The target is a bacterial DUF3303 domain-containing protein, possibly a single domain of it, and the binder is a 75-residue minibinder. All structures and binding effects here are computed, and none is measured at the bench.

Target sequence: MRFHATLTHAPESCPGPRGGPPVTDWPARAAEVGIELISAVQCQMSHSQFFVVETDEYAKLHEFFVPFQGISTAEFTPVRDLMAL

Starting binder: SIRELIEKAYDLARDEYGLSESDFPKDYDLEDILLLLDNNSNLFELFIRLGDFEFIFRFKADDIDSMTITKRYLQ

Backbone model:
């Protein structure tokens, strides 16, 4: 199943100024969890990260974002690829 | 699996509200489903629209058997 994922955090929780981001290599994280990562992008202005992932396991959605525990919330919306037939 | 998740949610809705097989689509519609994860509490919220109602299922990320249900009108 394909999901659009929105990850948001409060401005005061932004990791960039001090410890760096919780994940620095998104393809490696995806491989570690066993999830297909199709897209990962960020909007600095809205303190948001956006992902498109493919998995049949909700537990893998949870595991994929474990590094953000206590920092962010995630919203998963089932989607279809309009560019694929 | 997500299929097992949705099947358990439908079973709970049938048990709690006395719904029949005819009250559920044979295949779920992706537009009727939303999943939220609160990484602070490790709680999933699954939202499913069915007719004039929205069903909200809450369960711990590591314990699907913790699932509870709330029914809400969409009026």
């Amino acid at each position: 199943m394909r999901f659009h994922a929105t990850l948001t955090h409060a401005p005061e929780s932004c990791p960039g100024p001090r410890g760096g981001p919780p994940v620095t290599d998104w393809p490696a994280r995806a491989a570690e969890v066993g999830i297909e990562l199709i897209s990962a992008v960020q909007c600095q202005m809205s303190h948001s990260q956006f992902f498109v992932v493919e998995t049949d396991e909700y537990a893998k959605l949870h595991e994929f974002f474990v590094p953000f525990q206590g920092i962010s919330t995630a919203e998963f919306t089932p989607v279809r690829d309009l560019m694929a037939l | 699996s997500i299929r097992e998740l949705i099947e358990k949610a439908y079973d709970l809705a049938r048990d709690e509200y006395g719904l029949s097989e005819s009250d559920f689509p044979k295949d779920y519609d992706l537009e009727d489903i939303l999943l939220l994860l609160d990484n602070n509490s490790n709680l999933f919220e699954l939202f499913i629209r069915l007719g004039d109602f929205e069903f909200i299922f809450r369960f711990k990320a590591d314990d699907i058997d913790s699932m509870t249900i709330t029914k809400r009108y969409l009026q």

The site on the target spans a helix bearing Y58, H62 and F65, a loop from F68 to I71, and a strand from S72 to P78, with M1 and F3 nearby. The binder's first strand pairs with that target strand through backbone hydrogen bonds. Every substitution is in the binder and is made on the parent, the best design so far.

## Variant 1: L35R/F44W/F59Y

Each substitution sits on a different binder strand. L35 pairs with and packs against target F76, F44 touches target Y58 and H62, and F59 touches Y58. Once these changes are made, the binder is predicted to grip more loosely than the parent, which stays. No reliable pose emerges. Burying a charge or crowding target Y58 could be responsible.

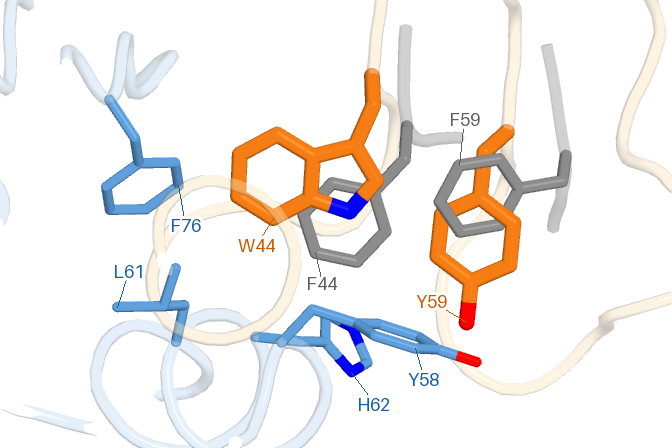
F44W/F59Y overlaid on the parent's pose near target Y58 and H62, with old side chains gray, new ones orange and target residues blue. Throughout, dashed lines are the polar contacts of just the one model drawn; the discussion ignores those that don't recur across predictions.

## Variant 2: I33W/L36K

On the first strand, I33 touches target P78 and L36 touches target E75. With this pair, the modelled complex seems more tightly bound, and the variant becomes the parent. W33 reaches target M1 and F3 as well as P78, and K36 forms a salt bridge with E75, while binder L34 leaves target T77. The broader ring, the complementary charge or both may help.

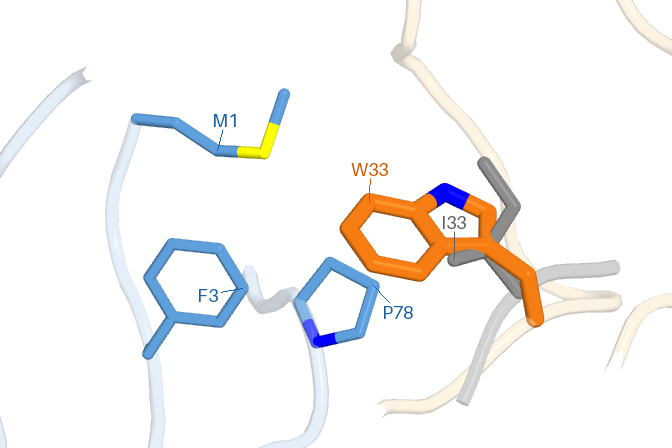
I33W beside target M1, F3 and P78.

## Variant 3: W33I/L37G

W33 covers target M1, F3 and P78. Further along the strand, L37 rests on target H62 and F76 and pairs with A74. Predicted binding, given these substitutions, drops, and the parent stays. The binder cannot be placed with confidence. Since the starting design accommodates I33, suspicion falls on glycine, which removes packing and makes a strand more flexible.

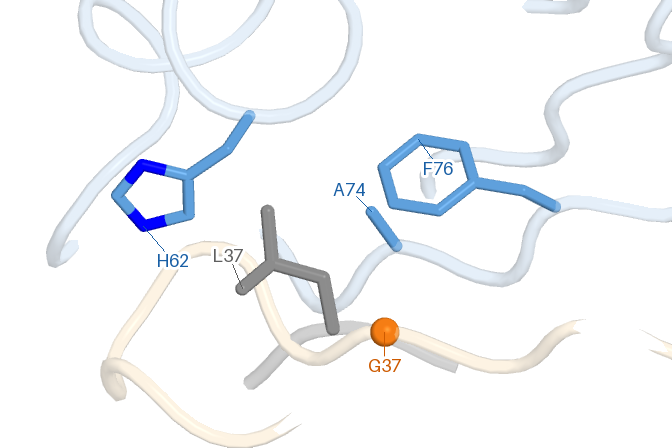
L37G beside target H62, A74 and F76.

## Variant 4: W33G/N39Y

W33 lies over target M1, F3 and P78, and loop residue N39 touches target F68 and Q69. Once both are replaced, the binder is expected to grip about as tightly as the parent, which is kept. G33 only grazes target P78. Y39 meets target F65, V66 and I71 and hydrogen-bonds to the backbones of H62 and S72, while binder Y28 and N40 lose their contacts. Gains and losses may cancel.

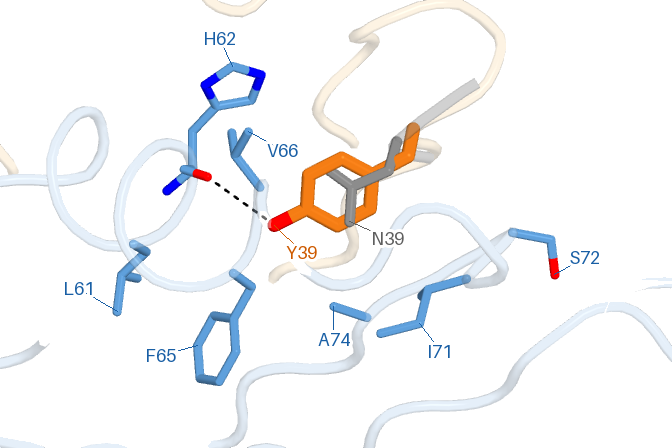
N39Y among target H62, F65, V66, I71 and S72.

## Variant 5: L37I/N39T

Strand residue L37 contacts target H62, A74 and F76, and N39 contacts target F68 and Q69. With these substitutions, the complex seems more loosely bound in the prediction, so neither is kept. The pose is uncertain. Both new side chains branch close to the backbone, which may fit this stretch poorly.

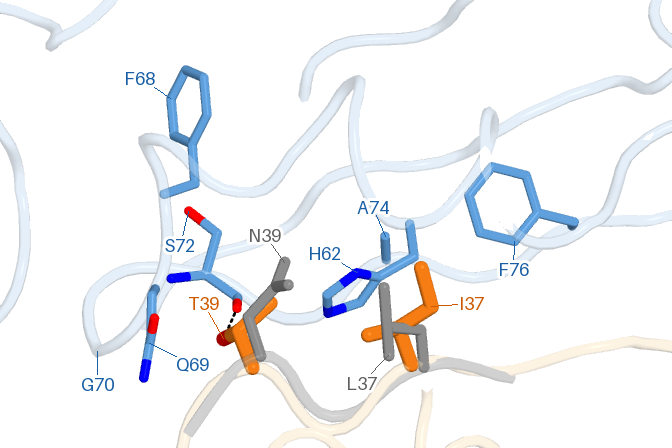
L37I/N39T near target H62, F68, Q69 and F76.

## Variant 6: L34E

L34, on the first strand, leans on target E75. Computed binding, given L34E, stays level, and the parent is unchanged. E34 sits close to the like charge of target E75 at no evident cost, suggesting a tolerant position.

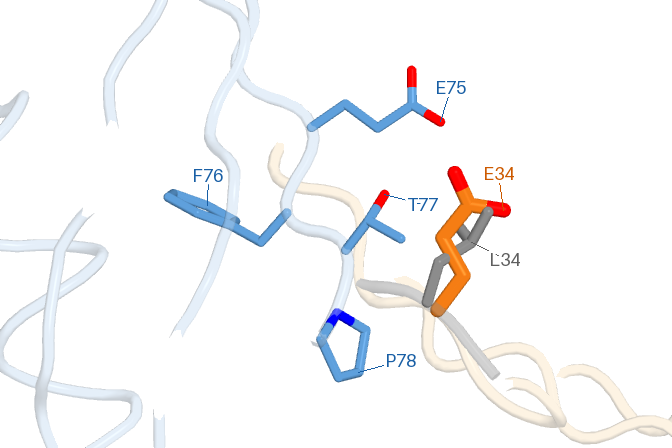
L34E beside target E75 and T77.

## Variant 7: W33G/I56T

W33 contacts target M1, F3 and P78, whereas I56, on the third strand, has no steady target contact. Once both are replaced, the predicted grip about matches that of the parent, which stays. G33 hardly reaches target P78, but binder L34 regains target T77, and N39 and N42 gain hydrogen bonds to target F65 and Q69, respectively. The tryptophan again looks dispensable, perhaps because other contacts compensate.

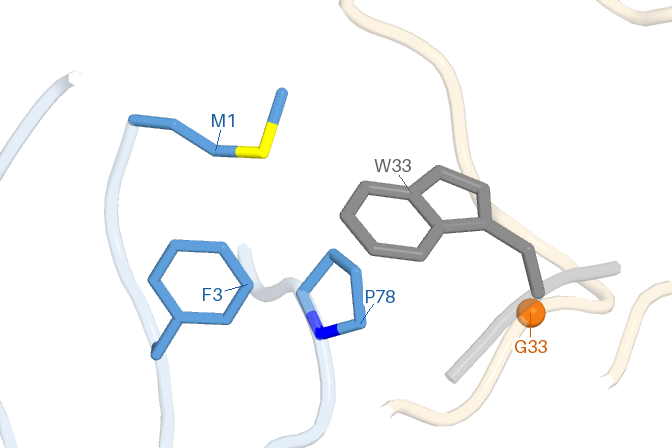
W33G beside target M1, F3 and P78.

## Variant 8: I2K/N39M

I2, in the first helix, nestles among target M1, F3, D56 and Y58, with a backbone hydrogen bond to D56. N39 touches target F68 and Q69. With this pair, the modelled complex seems more loosely bound, and the parent stays. There is no dependable pose, but lysine plausibly suits the largely nonpolar surroundings of position 2 poorly.

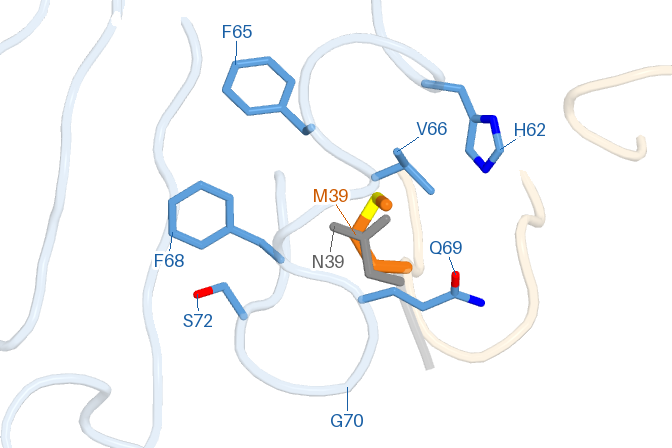
N39M near target F65, F68 and Q69.

## Variant 9: F44M/A61N

F44, on the second strand, lies against target Y58 and H62, and loop residue A61 also touches that histidine. Predicted binding, given these substitutions, drops sharply, and both are discarded. No trustworthy pose is available. Losing an aromatic ring, or putting a larger polar group in alanine's place, may disrupt packing on the target helix.

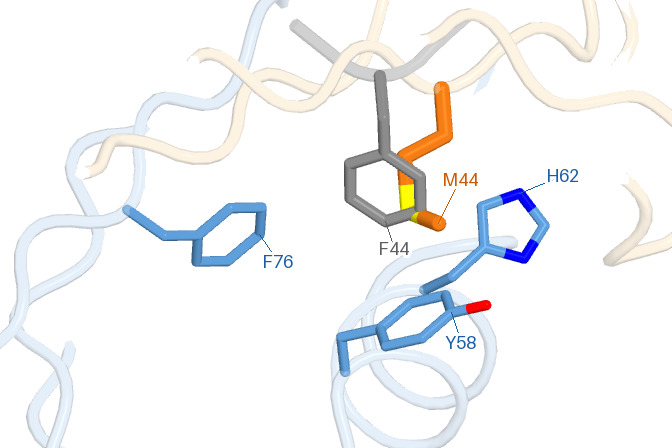
F44M beside target Y58, H62 and F76.

## Variant 10: L5E/Y28V

Helix residue L5 touches target Y58, and loop residue Y28 touches target M1. Once these are replaced, the binder is predicted to grip far more loosely than the parent, which stays. Its placement is unresolved. A carboxylate in the nonpolar cluster around target Y58 is a plausible cause, though its effect is not isolated.

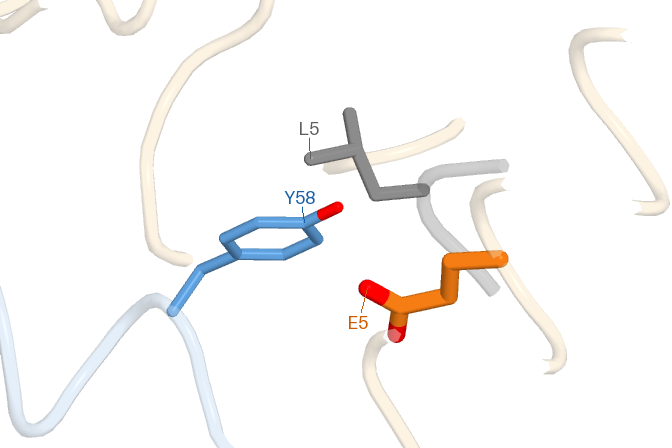
L5E beside target Y58.

## Variant 11: L34S/N39L/N40R

L34 touches target E75. In the loop after that strand, N39 touches target F68 and Q69, and N40 hydrogen-bonds to the backbone of target G70. With all three substitutions, the modelled complex seems far more tightly bound, and this becomes the parent.

L39 packs against target F65, F68 and S72, and its backbone hydrogen-bonds to Q69, G70 and S72. R40 rests on target G70, while S34 makes little contact. Binder N42 gains a hydrogen bond to target Q69, and K36 gains target T73 but loses its salt bridge. A better-seated loop probably explains the gain, although no single substitution can be credited.

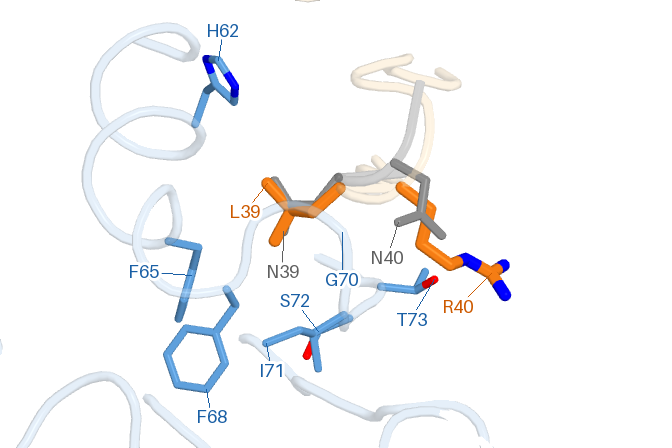
N39L/N40R against target F65, F68, G70 and S72.

## Variant 12: D27P/S66T

Neither loop residue has a steady target contact. Computed binding, given D27P/S66T, rises, and both carry forward. P27 brushes target M1, and T66 still has no stable partner. Binder L30 gains target P78 and R80, while I2 loses target E57. Proline may stiffen its loop, but the cause is unclear.

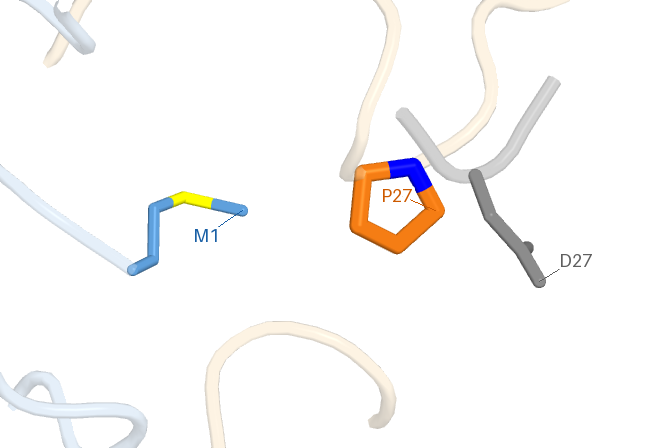
D27P near target M1.

## Variant 13: Y28E

In this parent, loop residue Y28 only grazes target M1. Once Y28E is made, the binder is predicted to grip more tightly, and the variant becomes the parent. E28 makes no lasting contact, and binder L30 loses target P78 and R80. The contacts do not explain the gain.

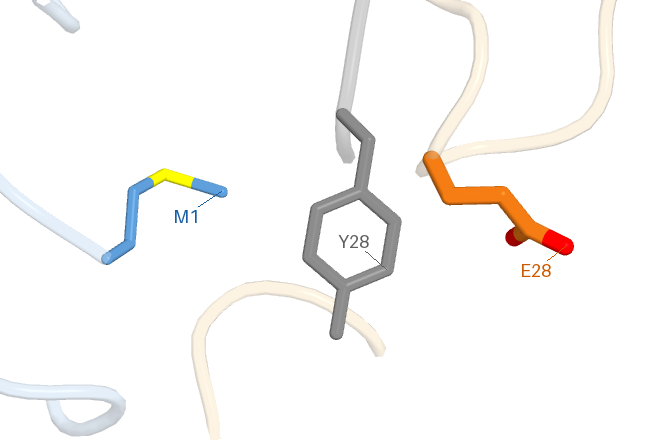
Y28E near target M1.

## Variant 14: L35A

Strand residue L35 meets target F76 through both packing and a backbone hydrogen bond. With L35A, the modelled complex seems more loosely bound, so leucine stays. A35 keeps both interactions, but binder F44 loses target H62. Alanine probably underfills the space between the target's strand and helix.

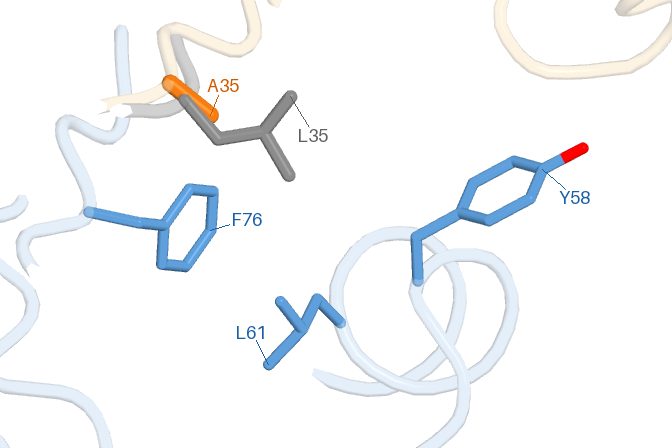
L35A beside target Y58, L61 and F76.

## Variant 15: S1N/D38L

The terminal S1 makes a backbone hydrogen bond to target E57, and strand residue D38 skims target S72 and T73. Predicted binding, given this pair, drops, and the parent stays. N1 loses the hydrogen bond, and binder L39 and N42 lose theirs to target Q69. These losses may outweigh L38's packing on target T73 and the restored salt bridge from K36.

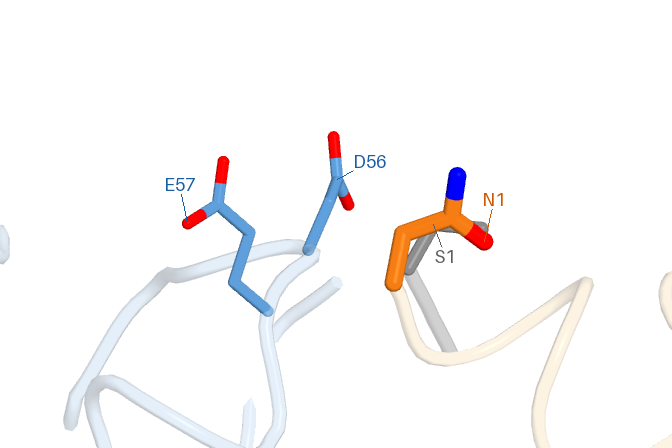
S1N beside target D56 and E57.

## Variant 16: L35M/D38A

L35 sits against target F76, and D38 lightly touches target S72 and T73. Once both are replaced, the binder is expected to grip far more loosely than the parent, which stays. M35 keeps target F76 and adds F3, A38 makes no steady contact, and binder L39 loses hydrogen bonds to target Q69 and G70. Both variants replacing D38 lose loop hydrogen bonds, so the aspartate may support that loop.

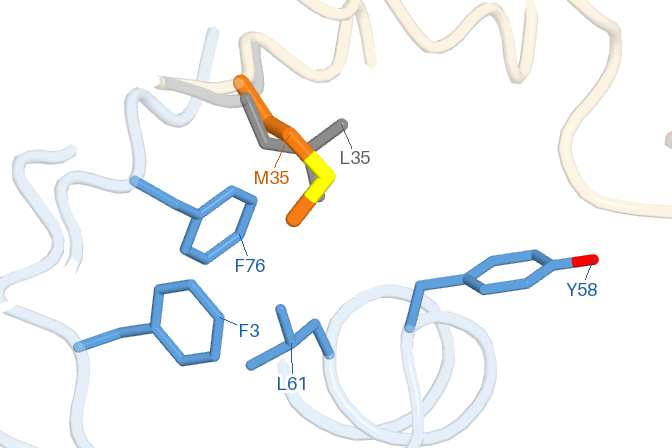
L35M among target F3, Y58, L61 and F76.

## Variant 17: L35R/F59P/I64R

L35 contacts target F76, while strand residue F59 and loop residue I64 touch target Y58. With these substitutions, the complex seems far more loosely bound in the prediction, and none is kept. No convincing pose results. Arginines in a nonpolar patch and a proline within a strand are all plausible liabilities.

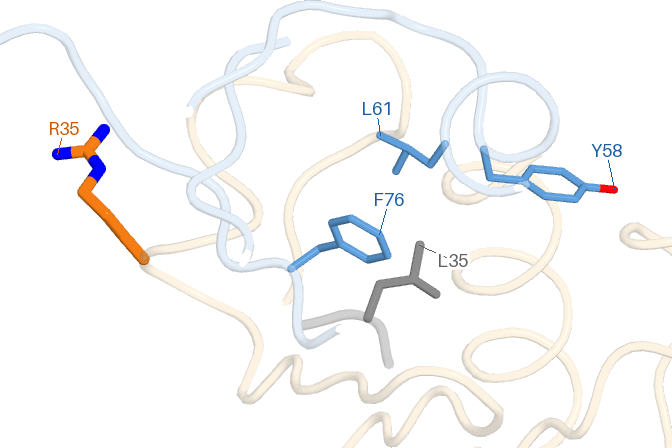
L35R overlaid on the parent's pose near target Y58, L61 and F76.

## Variant 18: L37F/N42R

L37 touches target H62 and pairs with A74. N42, on the second strand, hydrogen-bonds to target H62 and Q69. Computed binding, given this pair, drops steeply, and the parent stays. F37 retains leucine's contacts, but R42 bonds only to target Q69, and binder L39 loses its bond to that glutamine. The larger side chains may disturb this polar network.

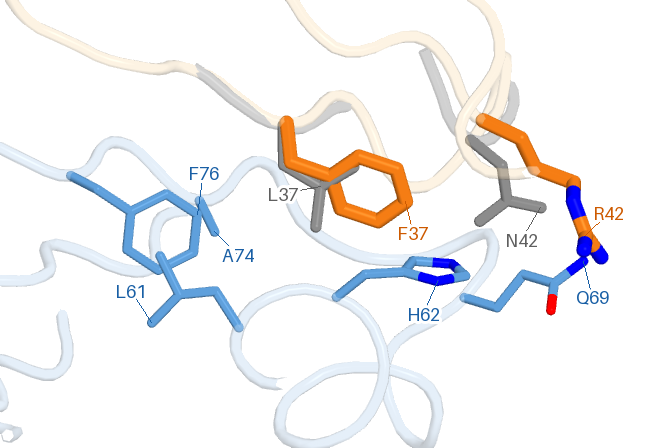
L37F/N42R near target H62, Q69 and A74.

## Variant 19: L43V

L43, on the second strand, has no persistent target contact. Once L43V is made, the predicted grip is about as tight as that of the parent, which is retained. V43 also stays clear of the target, which likely explains the indifference.

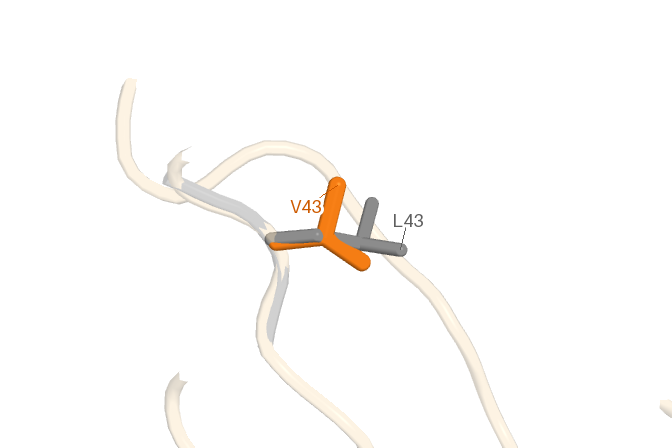
L43V, with no target residue close enough to draw.

## Final design and what the target wants

The best design is variant 13, which carries D27P/Y28E/I33W/L34S/L36K/N39L/N40R/S66T. It is predicted to bind far better than the start, with a confidently modelled interface.

Final binder: SIRELIEKAYDLARDEYGLSESDFPKPEDLEDWSLKLDLRSNLFELFIRLGDFEFIFRFKADDIDTMTITKRYLQ

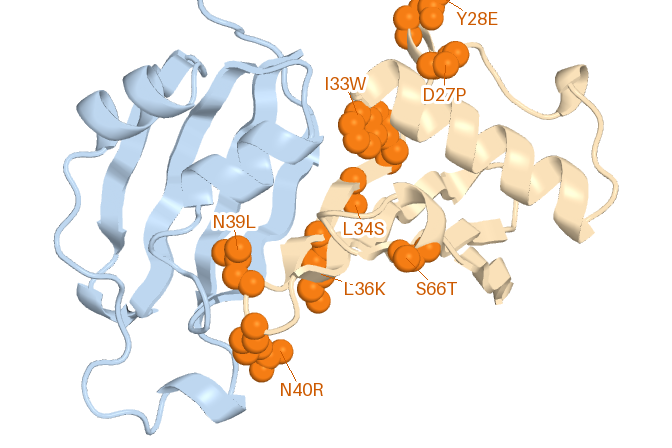
The final complex, with the target pale blue, the binder pale orange and side chains that differ from the start as orange spheres.

The predictions favor a binder strand paired with target A74 and F76, with leucines at positions 35 and 37. They also favor nonpolar side chains around target Y58 and H62, supplied by binder I2, L5, F44, F59, A61 and I64. The largest gain comes with L39 and R40 seated along the target loop, alongside S34. Nearby, the predictions favor keeping D38 and the compact hydrogen-bonding N42.

W33 and K36 help as a pair, though neither the ring nor the salt bridge appears essential. At the periphery, E28 and the P27/T66 pair are favored for unclear reasons, while positions 34 and 43 tolerate the changes tried.

The predictions disfavor shrinking L35. On the less direct evidence of combined substitutions, they also disfavor charges at binder positions 2, 5, 35 and 64, glycine at 37, proline at 59, and extra bulk around target H62.